# Mutating a minibinder against a glutathione transferase

The target is a glutathione transferase from Adineta steineri.

Target sequence: MTTYRFHYFNIRDRAEVVRLIFAAADQQFDDIRYGRTQWTPHKVEMPLGQIPVLEYDRMKLPQSLAIARFLPKQFQLAADDNLEQAKVDTVADTIAELIVKYGSVHKKQVETKSQAVIQKFLVEELPQHLADLETLGEIYSDGGYFFVGNHIT

Starting minibinder: MKFFTKEQLEVIKKLQELYKGPKPPTKEELEKMIKEFDEVIEKSPKYSIQRVLLEMLRDGSKQHVKDIDN

Structure prediction before any mutation:
Amino acid sequence: MTTYRFHYFNIRDRAEVVRLIFAAADQQFDDIRYGRTQWTPHKVEMPLGQIPVLEYDRMKLPQSLAIARFLPKQFQLAADDNLEQAKVDTVADTIAELIVKYGSVHKKQVETKSQAVIQKFLVEELPQHLADLETLGEIYSDGGYFFVGNHIT
Amino acid sequence: MKFFTKEQLEVIKKLQELYKGPKPPTKEELEKMIKEFDEVIEKSPKYSIQRVLLEMLRDGSKQHVKDIDN
């Protein structure tokens, strides 16, 4: 039985793409989440002393981008065509950047005790981000609406 | 055909309107938004970019509720 373990912090950021790939494949995995103080003793167990790390059987694969390229191919979710895979990656990276940005907006609200940054993001910036995602969807066809490129033609 | 459904755009618009006022949203208003997002998310295609974006926005409302409690 092949075992997948994914090691990361308990936060929604760049590594969330990996968790979404597991969900898209309907693939069971051990989702190992660390708090900051809990992480420190495990640092020496990781190839680069950092997370995220994917354990696949006895191999430890670091780097979120490498993991995000590996897993769709492993689960037969990747597009067979190089250009189609690049289109899927473009959309995925765009949304991942938004996730990071929105997380930072909420952190700033806590730091300043003001909702002005959240208000600006939602009211002034988000409409263009939605339009950008729509543009990418139109350019890259209807069948590319899935986050990881599992197309319906 | 539109990338976002009318229902998805409507819940996003409600969130935007909640923050346009001079006062920050109340905890009760944010909790109502979370419920409304959950209803639209459930109807959205699993593993779609649109659903991931809606989940991002809903999770931000959850974070704001936590920040009020702290």

All structures and binding effects described here are computed predictions, not experimental observations.

## Step 1: K2H + Q16L

The binder's Lys2, in its opening loop, grazes target Glu134, while its Gln16, in helix 1, hydrogen-bonds to the backbone of target Leu122. If K2H + Q16L were built, would it beat the reference, meaning the best design so far?

Probably not; predicted binding is about even, so the starting design remains the reference. The pose shifts, His2 brushes target Glu134, Glu138 and Phe146, and Leu16 packs against target Leu122 and Leu126. The added packing may offset the lost hydrogen bond, though the two mutations cannot be judged separately.

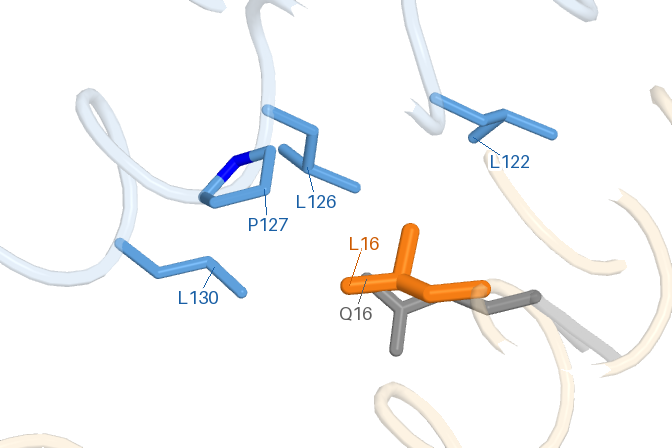
Q16L beside target Leu122, Leu126, Pro127 and Leu130, with the old side chain gray, the new one orange and target residues blue. Each close-up shows one of several predicted models, with close polar atoms joined by dashes; some don't hold up in repeat predictions, and the text doesn't count them.

## Step 2: Y19I

Binder Tyr19, in helix 1, lies against target Gln115, Ile118, Gln119 and Leu122, with a backbone hydrogen bond to Gln119. Suppose Y19I were introduced. What would happen to binding?

Little change is predicted, and the reference stays. In a shifted pose, Ile19 touches target Gln119, Leu122 and Val123. A smaller hydrophobic side chain seems adequate here, perhaps helped by new backbone hydrogen bonds from binder Phe3 and Phe4 to target Glu134.

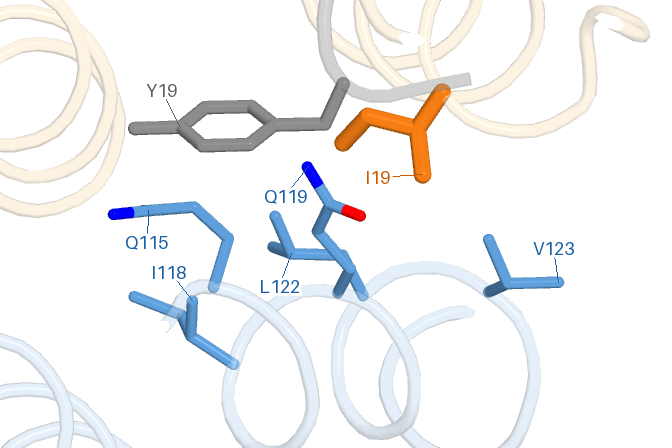
Y19I with target Gln115, Ile118, Gln119, Leu122 and Val123.

## Step 3: I12L

Binder Ile12, in helix 1, rests on target Leu130. Following I12L, how does the binder compare with the reference?

It is predicted to bind worse, so the mutation is dropped. Leu12 still reaches target Leu130, but binder Leu53 loses its contact with that residue. Isoleucine branches closer to the backbone than leucine does, and that shape may fit this spot better.

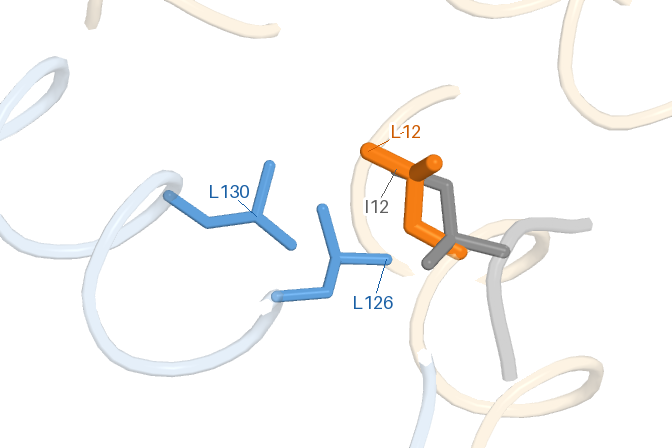
I12L near target Leu126 and Leu130.

## Step 4: Q63G

Binder Gln63, in helix 3, leans on target His106. Is Q63G beneficial, detrimental or neutral?

Neutral, by prediction, which leaves the reference in place. Gly63 makes no lasting contact with the target, while binder Gly21 gains a backbone hydrogen bond to target Gln115. In this pose, the glutamine's contact appears dispensable.

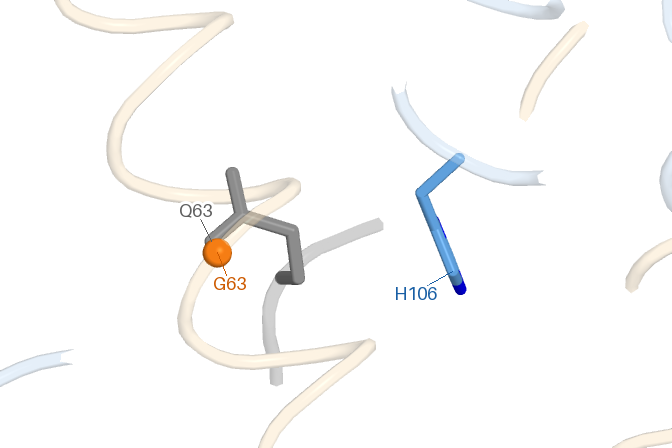
Q63G next to target His106.

## Step 5: L57Y

Binder Leu57, in helix 3, sits against target Tyr102 and Leu126. Does L57Y affect binding?

It seems to: predicted binding weakens sharply, and the mutation is discarded. Tyr57 touches the same two residues, but the pose shifts and binder Ile12 comes away from target Leu130. The ring is probably too bulky to fit without displacing the binder.

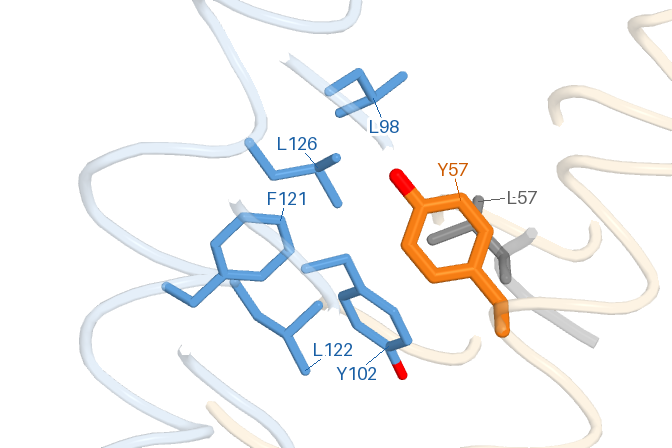
L57Y among target Leu98, Tyr102, Phe121, Leu122 and Leu126.

## Step 6: L57V

The same binder leucine, against target Tyr102 and Leu126, now becomes valine. Would L57V outdo the reference at binding?

Most likely, yes, and it becomes the new reference. The pose shifts, Val57 meets target Leu122 instead, and binder Phe4 gains packing on target Leu133 and a backbone hydrogen bond to Glu134. Taken with the tyrosine result, this suggests that a small hydrophobic side chain lets the binder settle more comfortably.

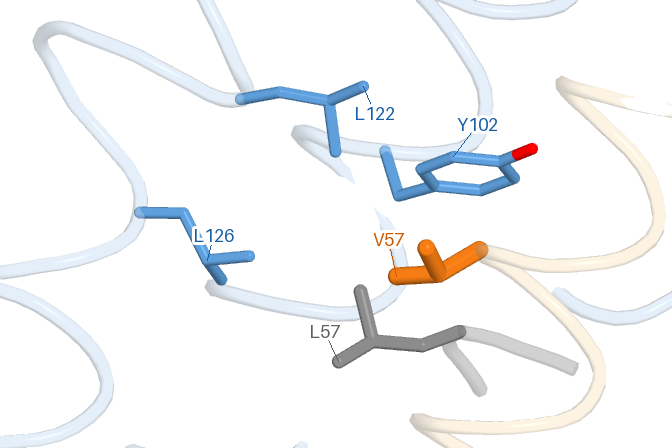
L57V with target Tyr102, Leu122 and Leu126.

## Step 7: I12K + Q16L

In binder helix 1, Ile12 contacts target Leu130 and Gln16 hydrogen-bonds to the backbone of target Leu122. What would I12K + Q16L do to binding?

It would probably weaken greatly, so neither mutation is kept. Lys12 stays on target Leu130, Leu16 touches target Val123, and binder Phe4 loses its hold on target Leu133 and Glu134. A charge beside a hydrophobic patch is a plausible cause, since Q16L was tolerated in step 1. That was a different background, however, so the blame is uncertain.

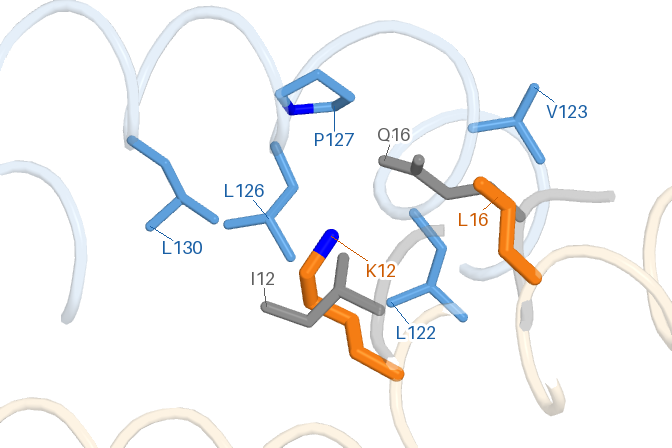
I12K + Q16L beside target Leu122, Val123, Leu126, Pro127 and Leu130.

## Step 8: L53R

Binder Leu53, in helix 3, packs against target Leu98. With L53R, how does the binder measure up to the reference?

Its predicted binding is far worse, and the reference stands. The model cannot place this variant reliably, so there are no new contacts to interpret. Arginine would bring a long, charged side chain into a leucine-rich surface, where burying it is likely to be costly.

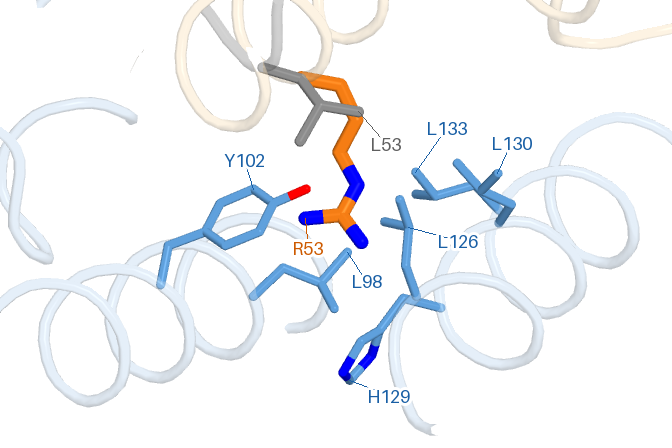
L53R with target Leu98, Tyr102, Leu126, His129, Leu130 and Leu133.

## Step 9: S48T

Binder Ser48, in the loop before helix 3, only skims target Leu20 and Val148. Would you call S48T beneficial, detrimental or neutral?

Beneficial, according to the prediction, and the reference now carries L57V + S48T. Thr48 itself merely grazes target Leu20, but neighboring binder Ile49 gains contact with target Ile99. The extra methyl group may steady the start of the helix, though the contacts do not settle the reason.

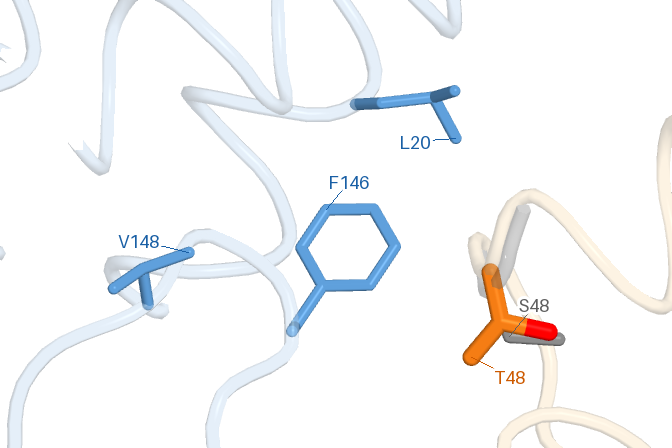
S48T near target Leu20, Phe146 and Val148.

## Step 10: I12M

Binder Ile12 still rests on target Leu130. Does I12M make a difference to binding?

Apparently so: the model predicts a large loss, and isoleucine stays. Met12 keeps the contact with target Leu130, while binder Val57 loses target Leu122. As with leucine, being hydrophobic is not enough, which suggests that isoleucine's compact, branched shape matters.

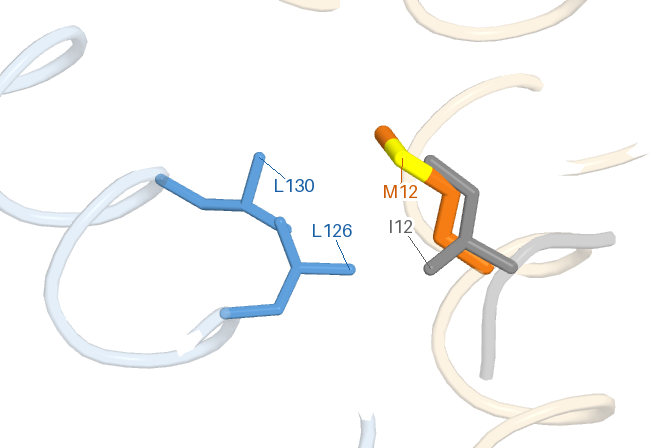
I12M beside target Leu126 and Leu130.

## Step 11: Q63D + D67A

Late in binder helix 3, Gln63 now lies against target His106, Gln109 and Val110. Binder Asp67 touches target Lys113 and hydrogen-bonds to Gln115. If Q63D + D67A were made, would it beat the reference?

Probably not; it is predicted to fall far short and is set aside. Asp63 contacts only target His106, with a hydrogen bond, and Ala67 has no steady partner. Binder Gly60 also loses its backbone hydrogen bond to target Gln109. Shortening both side chains may loosen this end of the helix, but their individual effects are unknown.

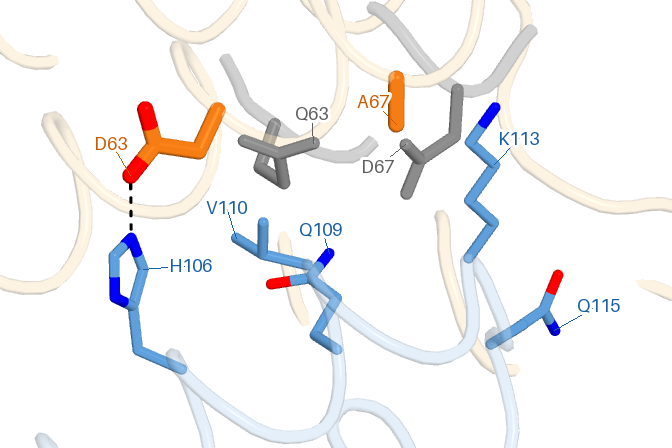
Q63D + D67A with target His106, Gln109, Val110, Lys113 and Gln115.

## Step 12: I49K

Binder Ile49, at the start of helix 3, nestles against target Leu20, Ile95 and Ile99. Suppose I49K were introduced. How would binding respond?

A steep decline is expected, so the reference is unchanged. Lys49 touches target Val17 and Ile95, giving up Leu20 and Ile99, and the salt bridge between binder Asp59 and target Arg12 disappears. This hydrophobic site probably offers little to compensate a buried charge.

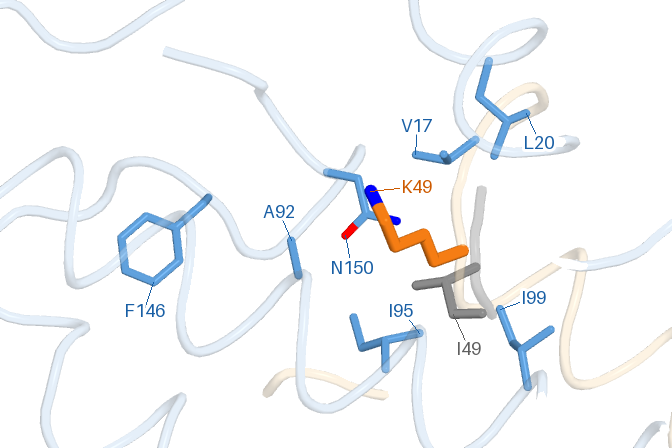
I49K among target Val17, Leu20, Ala92, Ile95, Ile99, Phe146 and Asn150.

## Step 13: Q16M

Binder Gln16 retains its hydrogen bond to the backbone of target Leu122. Following Q16M, how does binding compare with the reference?

It is modelled as weaker, and glutamine stays. Met16 packs on target Leu126 and Pro127 but cannot replace the amide's hydrogen bond, and binder Val57 loses target Leu122. The polar contact seems to be worth more than this packing, although step 1 suggests its loss can sometimes be offset.

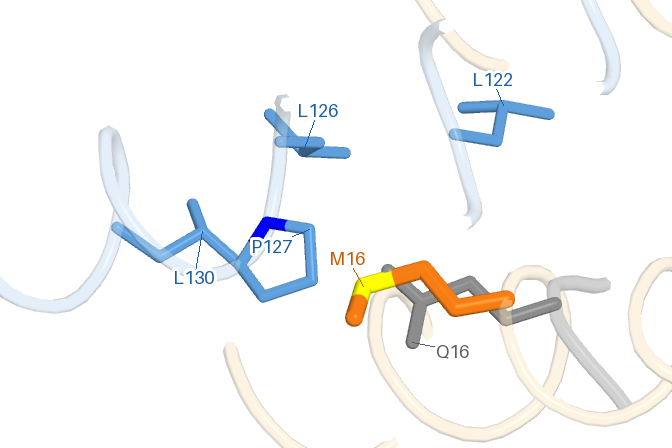
Q16M near target Leu122, Leu126, Pro127 and Leu130.

## Step 14: F3M + L53I

Binder Phe3, in the opening loop, packs on target Leu133 and Glu134, with a backbone hydrogen bond to the latter. Binder Leu53 now only brushes target Leu98, Leu126 and Leu130. Is F3M + L53I beneficial, detrimental or neutral?

The prediction is beneficial, and both mutations join the reference. Met3 keeps the packing and hydrogen bond at target Glu134, while Ile53 packs more fully against target Leu98 and Leu130. A snugger hydrophobic center could explain the gain, but this step alone cannot divide the credit.

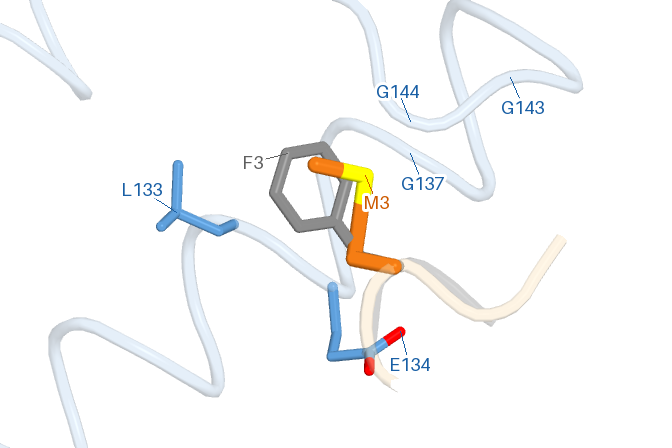
F3M with target Leu133, Glu134, Gly137, Gly143 and Gly144.

## Step 15: Q63Y

Binder Gln63 lies along target His106, Gln109 and Val110. Does Q63Y alter binding?

It seems to: predicted binding weakens, and the mutation is not kept. Tyr63 touches the same three residues, while binder Asp67 loses target Lys113. Since glycine was tolerated earlier, the trouble may be the ring's bulk more than the absence of glutamine.

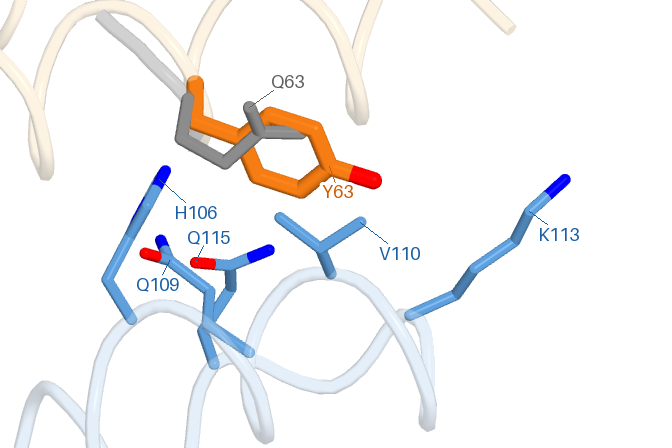
Q63Y beside target His106, Gln109, Val110, Lys113 and Gln115.

## Step 16: D59V

Binder Asp59, in helix 3, forms a salt bridge with target Arg12. Would a D59V variant bind better than the reference?

Probably not; it is expected to fall short, so aspartate stays. Val59 touches target His106 instead, and binder Ile12 loses target Leu130. A small nonpolar contact is likely a poor exchange for a charge pair.

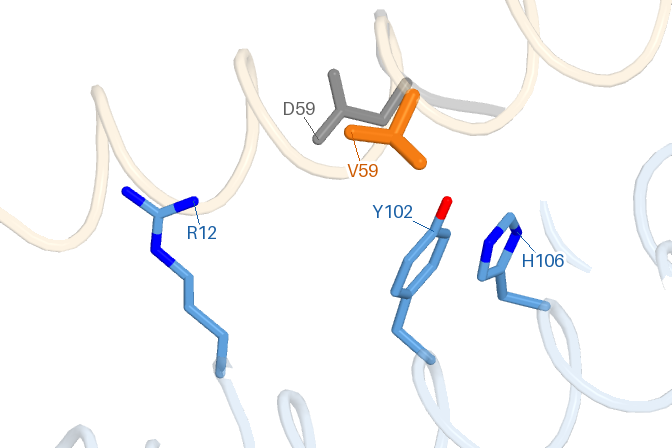
D59V with target Arg12, Tyr102 and His106.

## Step 17: E55L + Q63E

Binder Glu55, in helix 3, also forms a salt bridge with target Arg12, while binder Gln63 contacts target His106, Gln109 and Val110. What would happen to binding with E55L + Q63E?

It would probably weaken a great deal, and both mutations are dropped. Leu55 packs on target Ala23, and Glu63 touches target Arg12 and His106 without forming a replacement salt bridge. Losing the charge pair may hurt, as in step 16, but an acid at binder position 63 also featured in step 11. Either mutation could be responsible.

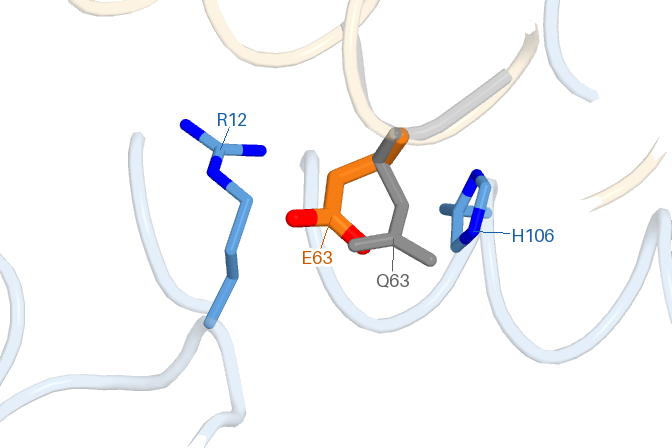
Q63E near target Arg12 and His106, with the old binder overlaid on the new pose.

## Step 18: M3F

Binder Met3 packs on target Glu134 and makes a backbone hydrogen bond to it. After M3F restores the original residue, how does the binder compare with the reference?

It is predicted to bind worse, so methionine remains. Phe3 keeps both interactions and adds target Leu133, Phe146 and Val148, yet binder Val52 loses target Ile99. The rigid ring may disturb packing elsewhere. This reversal isolates a benefit of Met3 when Ile53 is present, while leaving the contribution of L53I itself unresolved.

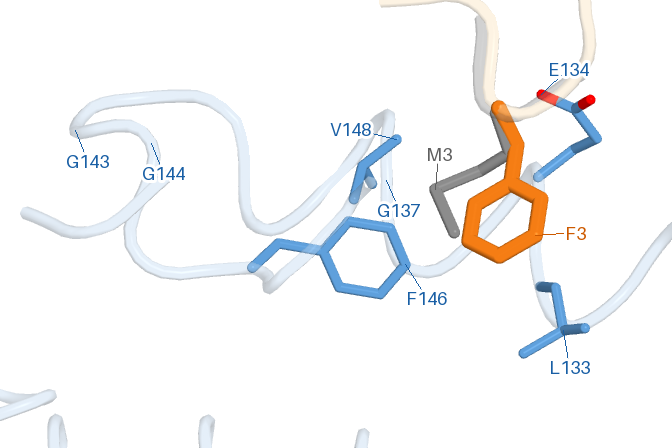
M3F among target Leu133, Glu134, Gly137, Gly143, Gly144, Phe146 and Val148.

## The resulting design

The best design overall is the reference from step 14, carrying F3M + S48T + L53I + L57V. It is predicted to bind far better than the starting design, and its interface is modelled with confidence.

Final minibinder: MKMFTKEQLEVIKKLQELYKGPKPPTKEELEKMIKEFDEVIEKSPKYTIQRVILEMVRDGSKQHVKDIDN

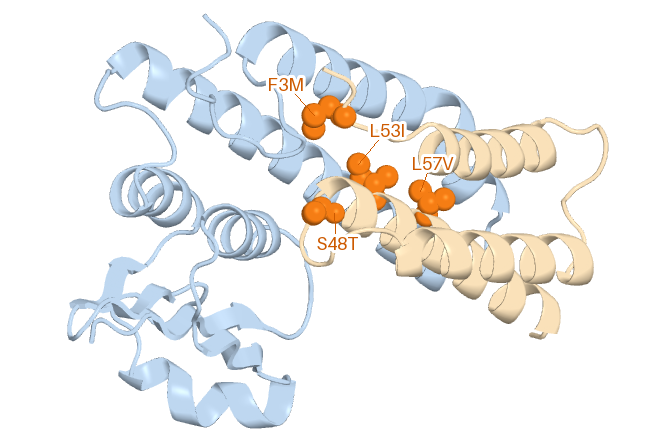
The whole final complex, with the target pale blue, the binder pale orange and side chains that differ from the start shown as orange spheres.

## What this target wants from a binder

The predictions favor compact, branched hydrophobic side chains at the center. Binder Ile49 covers target Leu20, Ile95 and Ile99, Ile53 covers target Leu98 and Leu130, and Val57 meets target Leu122. Binder position 12, also on target Leu130, prefers isoleucine even over leucine or methionine.

Around that center, the models favor keeping polar partners: binder Glu55 and Asp59 for target Arg12, with the clearer evidence for Asp59, and binder Gln16 for the backbone of target Leu122. In the binder's loops, flexible Met3 beside target Glu134 is preferred to phenylalanine, and Thr48 to serine. Binder position 19 accepts tyrosine or isoleucine, at least in the starting design.

The predictions argue against positive charges at binder positions 49 and 53, and probably 12, and against aromatic rings at 3, 57 and 63. Acids at 63 are suspect, though they appear only in paired mutations. On this surface, a side chain's fit seems to matter more than how many target residues it reaches.